# A nanobody against a helical face of plasmid stabilization protein

A tryptophan set on a strand stood apart at this site on plasmid stabilization protein, where the other residues, a mixture of hydrophobic, polar and charged side chains, lay in helices. The binder was a 118-residue nanobody, numbered sequentially along its chain. All structures and changes in binding described here came from computation, and none from experiment.

Target sequence: MNVHWTHNAIEHLANIYEYITLNSPTYARQMVDRLTRRSAQIADQPLSGRRVPEYPAEDVRELIENPYRIIYRIKKDRIDVLAVIHGARLMPDAFEKNGG

Starting nanobody: EVQLQASGGGLVQPGGSLRLSCAASGIDFRNAFMSWYRQAPGKQREVVATISRTGKPQYQDSVEGRFTISRDMAKNTVYLQMNSLKPEDTAVYFCNAVRVPIGYREYWGQGTQVTVSS

In silico complex, binder last:
Amino acid sequence: MNVHWTHNAIEHLANIYEYITLNSPTYARQMVDRLTRRSAQIADQPLSGRRVPEYPAEDVRELIENPYRIIYRIKKDRIDVLAVIHGARLMPDAFEKNGG
Amino acid sequence: EVQLQASGGGLVQPGGSLRLSCAASGIDFRNAFMSWYRQAPGKQREVVATISRTGKPQYQDSVEGRFTISRDMAKNTVYLQMNSLKPEDTAVYFCNAVRVPIGYREYWGQGTQVTVSS
């Protein structure tokens, strides 16, 4: 199953890299690699993530790569990575539906 | 082939200004983070300023207010305007490009020396 990173999720990952880089470029690279590689788990086992309590009526799941949450939606023919957020951050009220 | 060519270094007096340029080829700034790093004698390389894919800058505390990172999308070039230079800014400056998320790739330019001395 194909995994699509929405522009929102890409921007989140980019902001994480930039935030960490000012203190530790090495850790920033390592974290981006870890978050990106979790996409393989999503592609291979889409149902392995936990349901997100904030959105019980949607096929929205999460994988944890501490301290971050990778939020994704399972569609018929693809998986959309919607966000990568810090675990202490409040979940948004809704995710923008990606037409693509 | 991605190539980064940094230039614009030199010798300046304290309080002076320099503008560094990093010309990029083989990479689209809409898909890359651009950064300036520096390495002072006897110290580890450190990040000085970054500019996101959408053009948002961030700065190390010691340079905020004095340095400005910017980019020209038409010329595919990143700049570092350095004002109110201090002897502690003396270092070799490197530009850096990172593509995320898929297939993380990192590219480095050759360094350009900045020397701030009376």

In the starting model, the nanobody's CDR3 loop lay against target Trp5, Ile10, Leu13, Ala14, Tyr17, Arg29 and Val32. CDR1 met Ala14 and Tyr17, CDR2 reached Glu11, Glu18 and Leu22, and the framework covered Thr21, Leu22 and Pro25. Each candidate carried one substitution and was compared with the template, the best design up to that point.

## The CDR3 loop

I102L, in CDR3, was computed to be favorable. The binder's Ile102 had made no steady contact with the target, whereas leucine packed against target Trp5. Leucine branches farther from the backbone than isoleucine, which probably brought its methyl groups within reach of the indole ring. This candidate became the template.

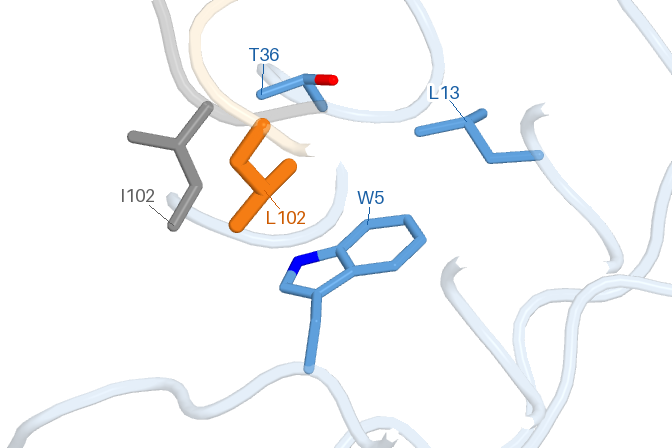
I102L near target Trp5, Leu13 and Thr36, with the old side chain in gray, the new one in orange and target residues in blue. In every panel, a dashed line is a polar contact in that particular model; the text follows the consensus of the predictions, so the two can differ.

At the adjacent position, P101T was far superior by the score and was carried forward. Proline had only grazed target Ile10, and threonine did little more with Ile10 and Leu13. Elsewhere, the backbone of binder Gly103 gained a hydrogen bond to target Thr36, while binder Tyr104 left target Tyr17. Removing proline's backbone constraint may have let the loop settle differently.

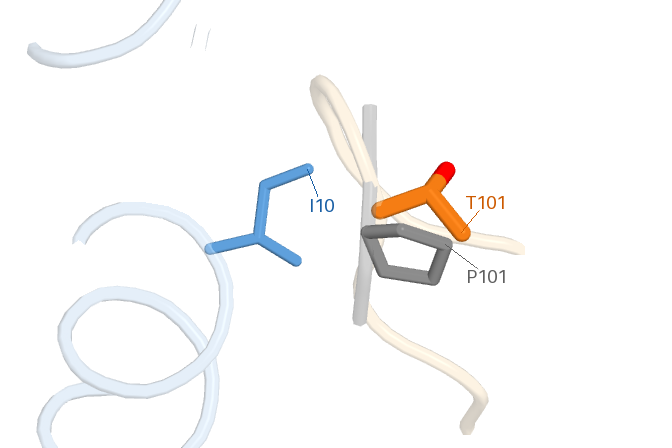
P101T beside target Ile10.

L102E was inferior by the score and was discarded. Glutamate still lay against target Trp5, but it put a carboxylate where leucine had offered hydrocarbon, presumably at a cost in desolvation. Farther away, binder Arg53 lost its salt bridge and backbone hydrogen bond with target Glu18.

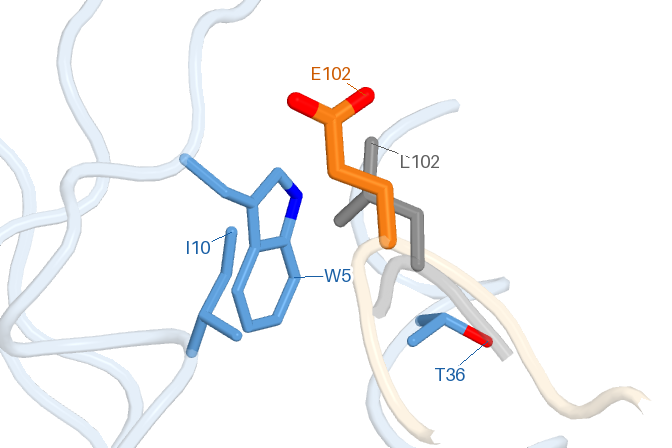
L102E with target Trp5, Ile10 and Thr36.

Y104D, also in CDR3, was computed to be strongly unfavorable. The tyrosine had rested on target Arg29, and with aspartate the complex could not be modelled with confidence. Although a negative charge might seem a match for arginine, the ring's reach and broad surface probably mattered more.

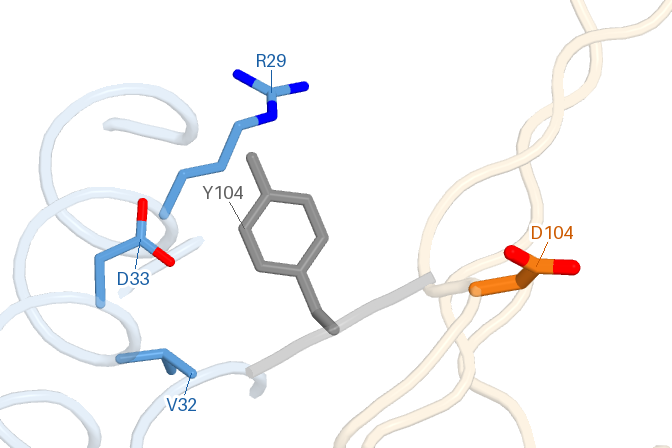
Y104D laid onto the earlier design's pose, with target Arg29, Val32 and Asp33.

## CDR2 and the flank of CDR3

In CDR2, T50N proved far inferior by the score. Threonine and asparagine both made only slight contact with target Thr21 and Leu22, so the contacts did not explain the loss. An amide may be less suited than threonine's methyl group to this partly hydrophobic patch.

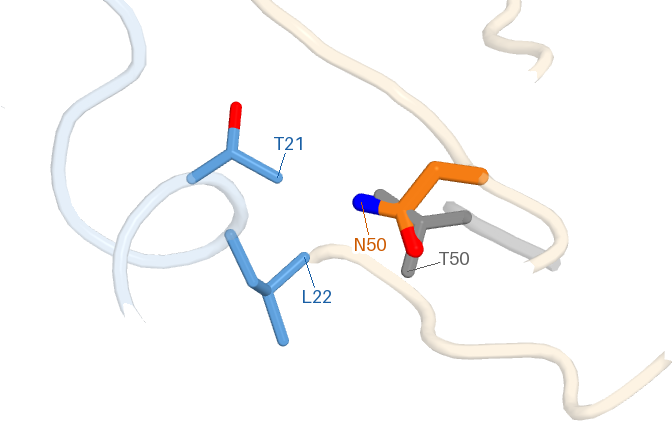
T50N next to target Thr21 and Leu22.

Y104K was computed to be highly unfavorable. Lysine found no stable partner in place of the tyrosine's packing on target Arg29, and the nanobody shifted, with binder Phe33 leaving target Thr21 and binder Val47 leaving Leu22. Repulsion from Arg29 may have contributed, but since either charge fared badly here, loss of the ring was the simpler inference.

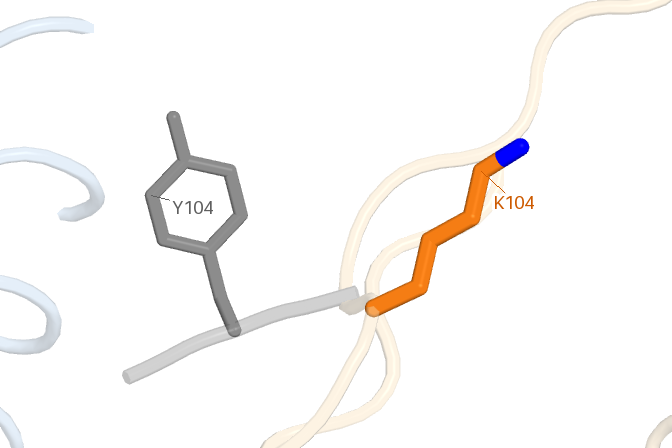
Y104K with the old binder laid onto the new pose, where no target residue is close enough to be drawn.

The score was essentially unchanged by Y59F, and the template kept its tyrosine. Either ring at this CDR2 position merely brushed target Leu22, which suggested that the hydroxyl contributed little to the interface.

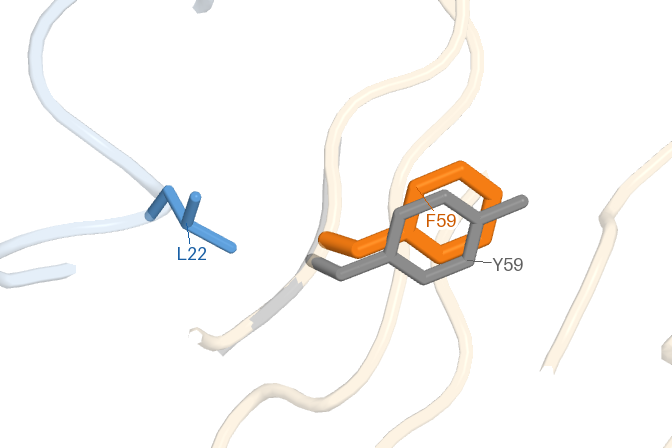
Y59F near target Leu22.

R53K, in CDR2, was computed to be unfavorable. Arginine had formed salt bridges with target Glu11 and Glu18, packed on Ala14 and Glu18, and hydrogen bonded to Asn15, with a backbone hydrogen bond to Glu18 as well. Lysine kept only the Glu11 salt bridge. Charge alone seemed insufficient, as an ammonium group cannot donate hydrogen bonds across as wide a span as a guanidinium.

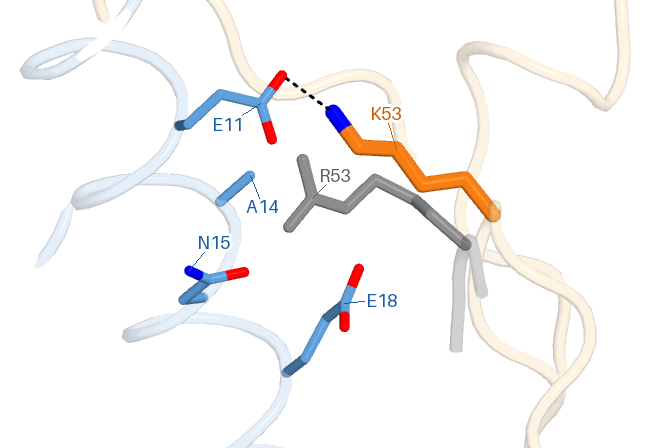
R53K among target Glu11, Ala14, Asn15 and Glu18.

## The loops facing Trp5, Arg29 and Glu18

By the score, L102G was far inferior. Leucine's packing on target Trp5 gave way to glancing contacts with Trp5, Ile10, Leu13 and Thr36, and binder Arg53 lost hydrogen bonds to target Asn15 and Glu18. Glycine has no side chain to bury and may also have loosened CDR3. Together with isoleucine and glutamate, it suggested that the position needed both hydrophobic bulk and a suitable shape.

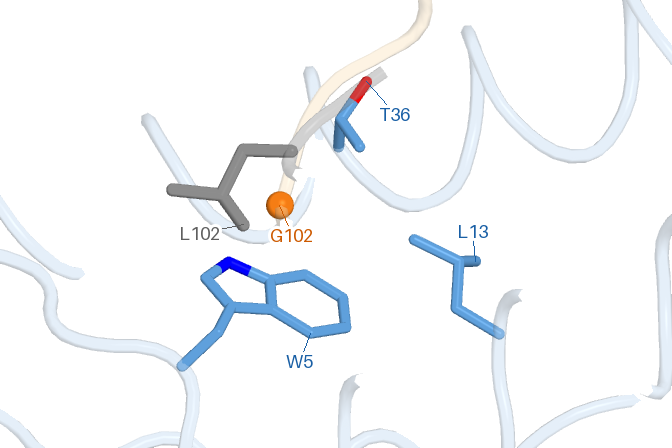
L102G with target Trp5, Leu13 and Thr36.

E106Q, toward the end of CDR3, was computed to be very unfavorable. Glutamate had formed a salt bridge with target Arg29, whereas glutamine held no lasting contact, and the hydrogen bond from binder Gly103 to target Thr36 also disappeared. Because the side chains are nearly the same size, the missing charge was the likely cause.

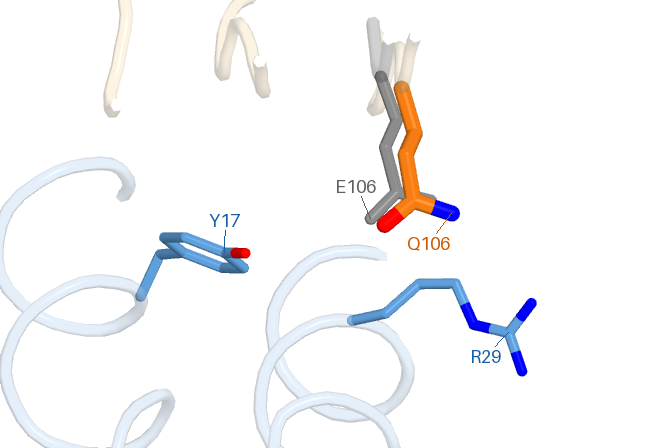
E106Q with target Tyr17 and Arg29.

The R53L candidate was greatly inferior by the score. It yielded no reliable model of the complex, so leucine's contacts could not be read. A hydrocarbon side chain can reproduce none of arginine's polar bonds to target Glu11, Asn15 and Glu18, which plausibly explained why the loss exceeded that with lysine.

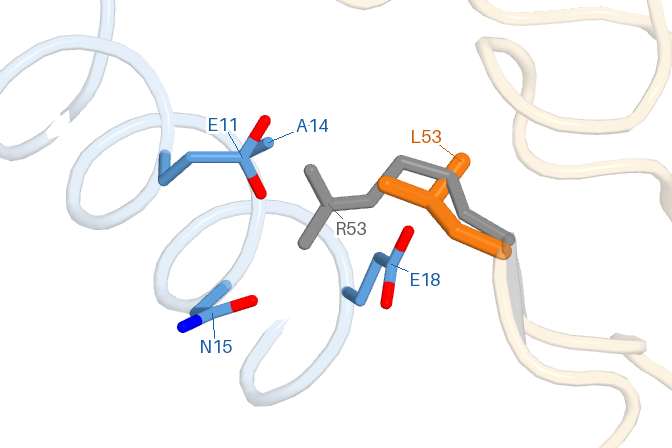
R53L laid onto the earlier design's pose, with target Glu11, Ala14, Asn15 and Glu18.

T101S was computed to be unfavorable. Serine, like threonine, only skimmed target Ile10 and Leu13, leaving no clear explanation in the contacts. Threonine's advantage over both proline and serine may have come from a branched side chain that steadied the loop without locking its backbone in a ring.

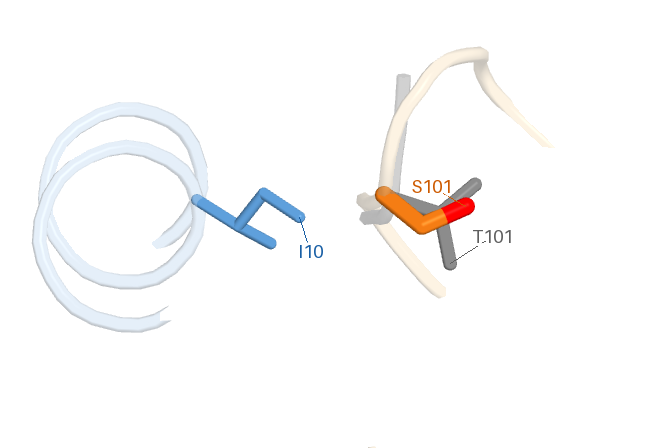
T101S beside target Ile10.

Q58T, in CDR2, left the design far inferior by the score. Glutamine had lightly touched target Glu18 and Leu22, while threonine packed on Leu22 alone. Binder Phe33 moved from target Thr21 to Ala14, and binder Arg53 lost its backbone hydrogen bond to Glu18. Closer packing on Leu22 apparently did not make up for glutamine's longer polar reach.

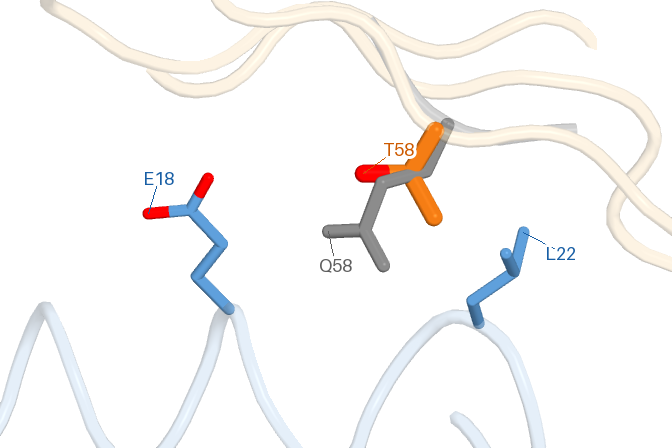
Q58T with target Glu18 and Leu22.

## Around Tyr17 and the neighboring helix

V98W, in CDR3, was computed to be strongly unfavorable. Valine had packed on target Tyr17, and tryptophan reached both Tyr17 and Val32. However, binder Val100 lost Tyr17, binder Phe33 lost target Thr21, and the Arg53 backbone hydrogen bond to target Glu18 was broken. The indole probably crowded a space suited to a small side chain.

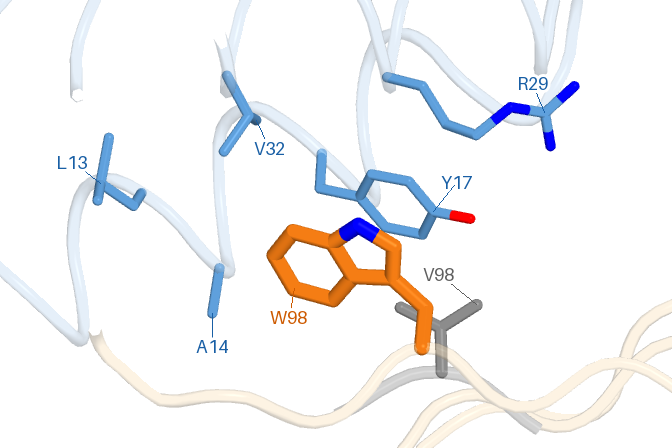
V98W among target Leu13, Ala14, Tyr17, Arg29 and Val32.

F33I, in CDR1, was superior by the score and became the template. Phenylalanine had packed on target Tyr17, Glu18 and Thr21, and isoleucine retained Tyr17 and Glu18. Meanwhile, binder Thr50 gained packing on target Thr21 and Leu22, as did binder Ser52 on Glu18. The smaller hydrophobic side chain may have allowed CDR2 to approach the helix more closely.

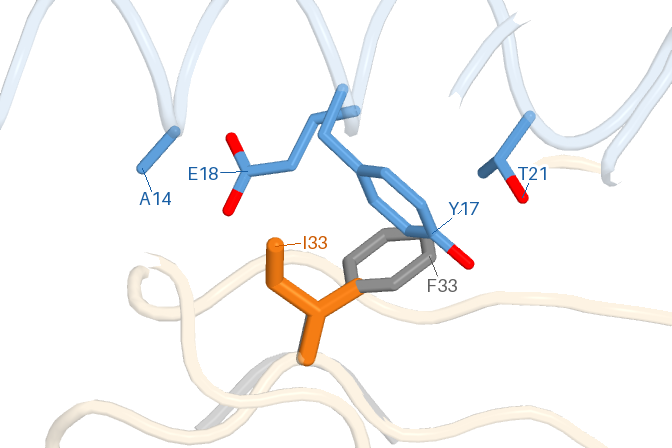
F33I against target Ala14, Tyr17, Glu18 and Thr21.

G103P was computed to be about neutral and was not retained. Glycine's backbone hydrogen bond to target Thr36 vanished, and proline made no steady contact, while binder Tyr104 traded target Asp33 for Tyr17. Either the bond was worth little or a stiffer CDR3 offset its loss. This cautioned against crediting that bond alone for the gain from P101T.

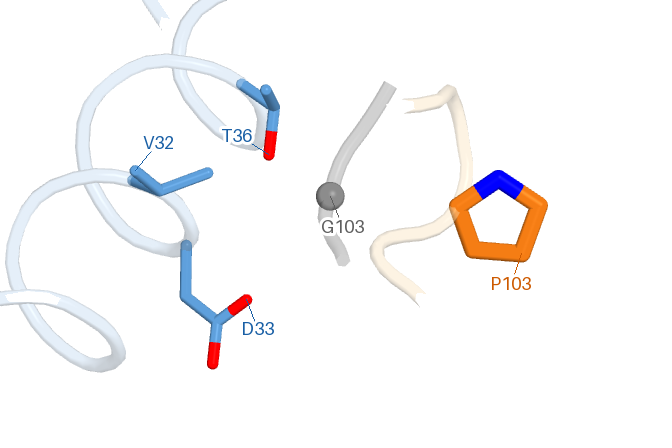
G103P near target Val32, Asp33 and Thr36.

In CDR2, S52L was far inferior by the score. Leucine packed on target Glu18 as serine had, but binder Thr50 lost its packing on target Thr21 and Leu22, and binder Gln58 lost a hydrogen bond to the Glu18 backbone. The added bulk seemed to wedge CDR2 away from the helix.

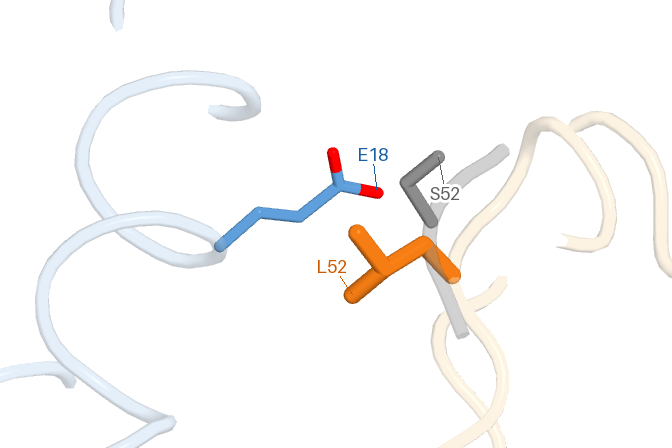
S52L against target Glu18.

E106D made no appreciable difference to the score, and glutamate was kept. Aspartate preserved the salt bridge to target Arg29 without glutamate's packing, and binder Asn96 gained a hydrogen bond to the same arginine. Set beside the glutamine result, this implied that charge mattered more than length.

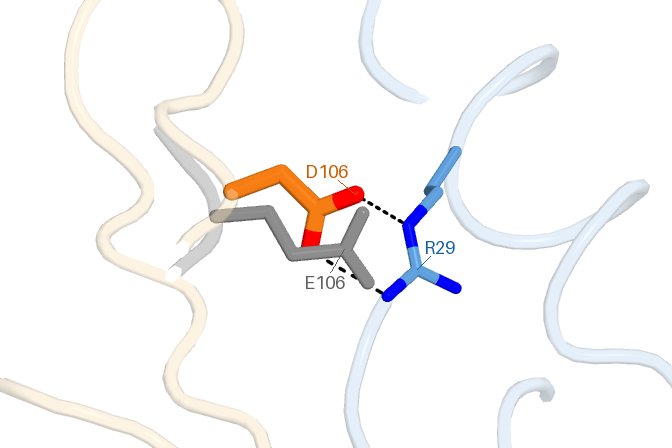
E106D with target Arg29.

## The assembled interface

The best design overall combined I102L, P101T and F33I. It was far superior to the starting nanobody by the score, and its interface was predicted with confidence.

Final nanobody: EVQLQASGGGLVQPGGSLRLSCAASGIDFRNAIMSWYRQAPGKQREVVATISRTGKPQYQDSVEGRFTISRDMAKNTVYLQMNSLKPEDTAVYFCNAVRVTLGYREYWGQGTQVTVSS

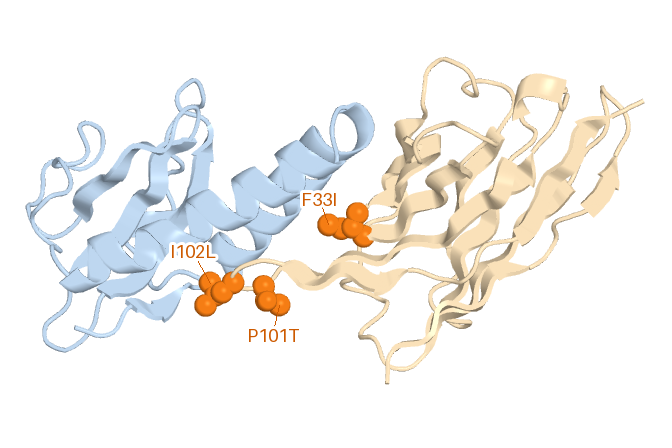
The whole final complex, with the target in pale blue, the binder in pale orange and the side chains that differ from the start as orange spheres.

The predictions favored a binder that met this target with closely fitted hydrophobic side chains and well-placed charges. In CDR3, they preferred leucine at 102 against target Trp5, Ile10 and Thr36, threonine at 101, and a compact valine at 98 on target Tyr17. Target Arg29 was best served by tyrosine at binder position 104 and an acid, glutamate or aspartate, at 106. The polar patch around target Asn15 and Glu18 called for arginine at binder position 53. Along the same helix, the models favored isoleucine at 33, small residues at 50 and 52, and glutamine at 58, whose hydrogen bond reached the target's Glu18 backbone.

They disfavored added bulk at binder positions 52 and 98, glutamate or glycine at 102, a charged replacement for the ring at 104, and removal of the charge at 53 or 106. Even the conservative changes to asparagine at 50, lysine at 53, threonine at 58 and serine at 101 were predicted to be costly, whereas positions 59 and 103 tolerated the substitutions tried.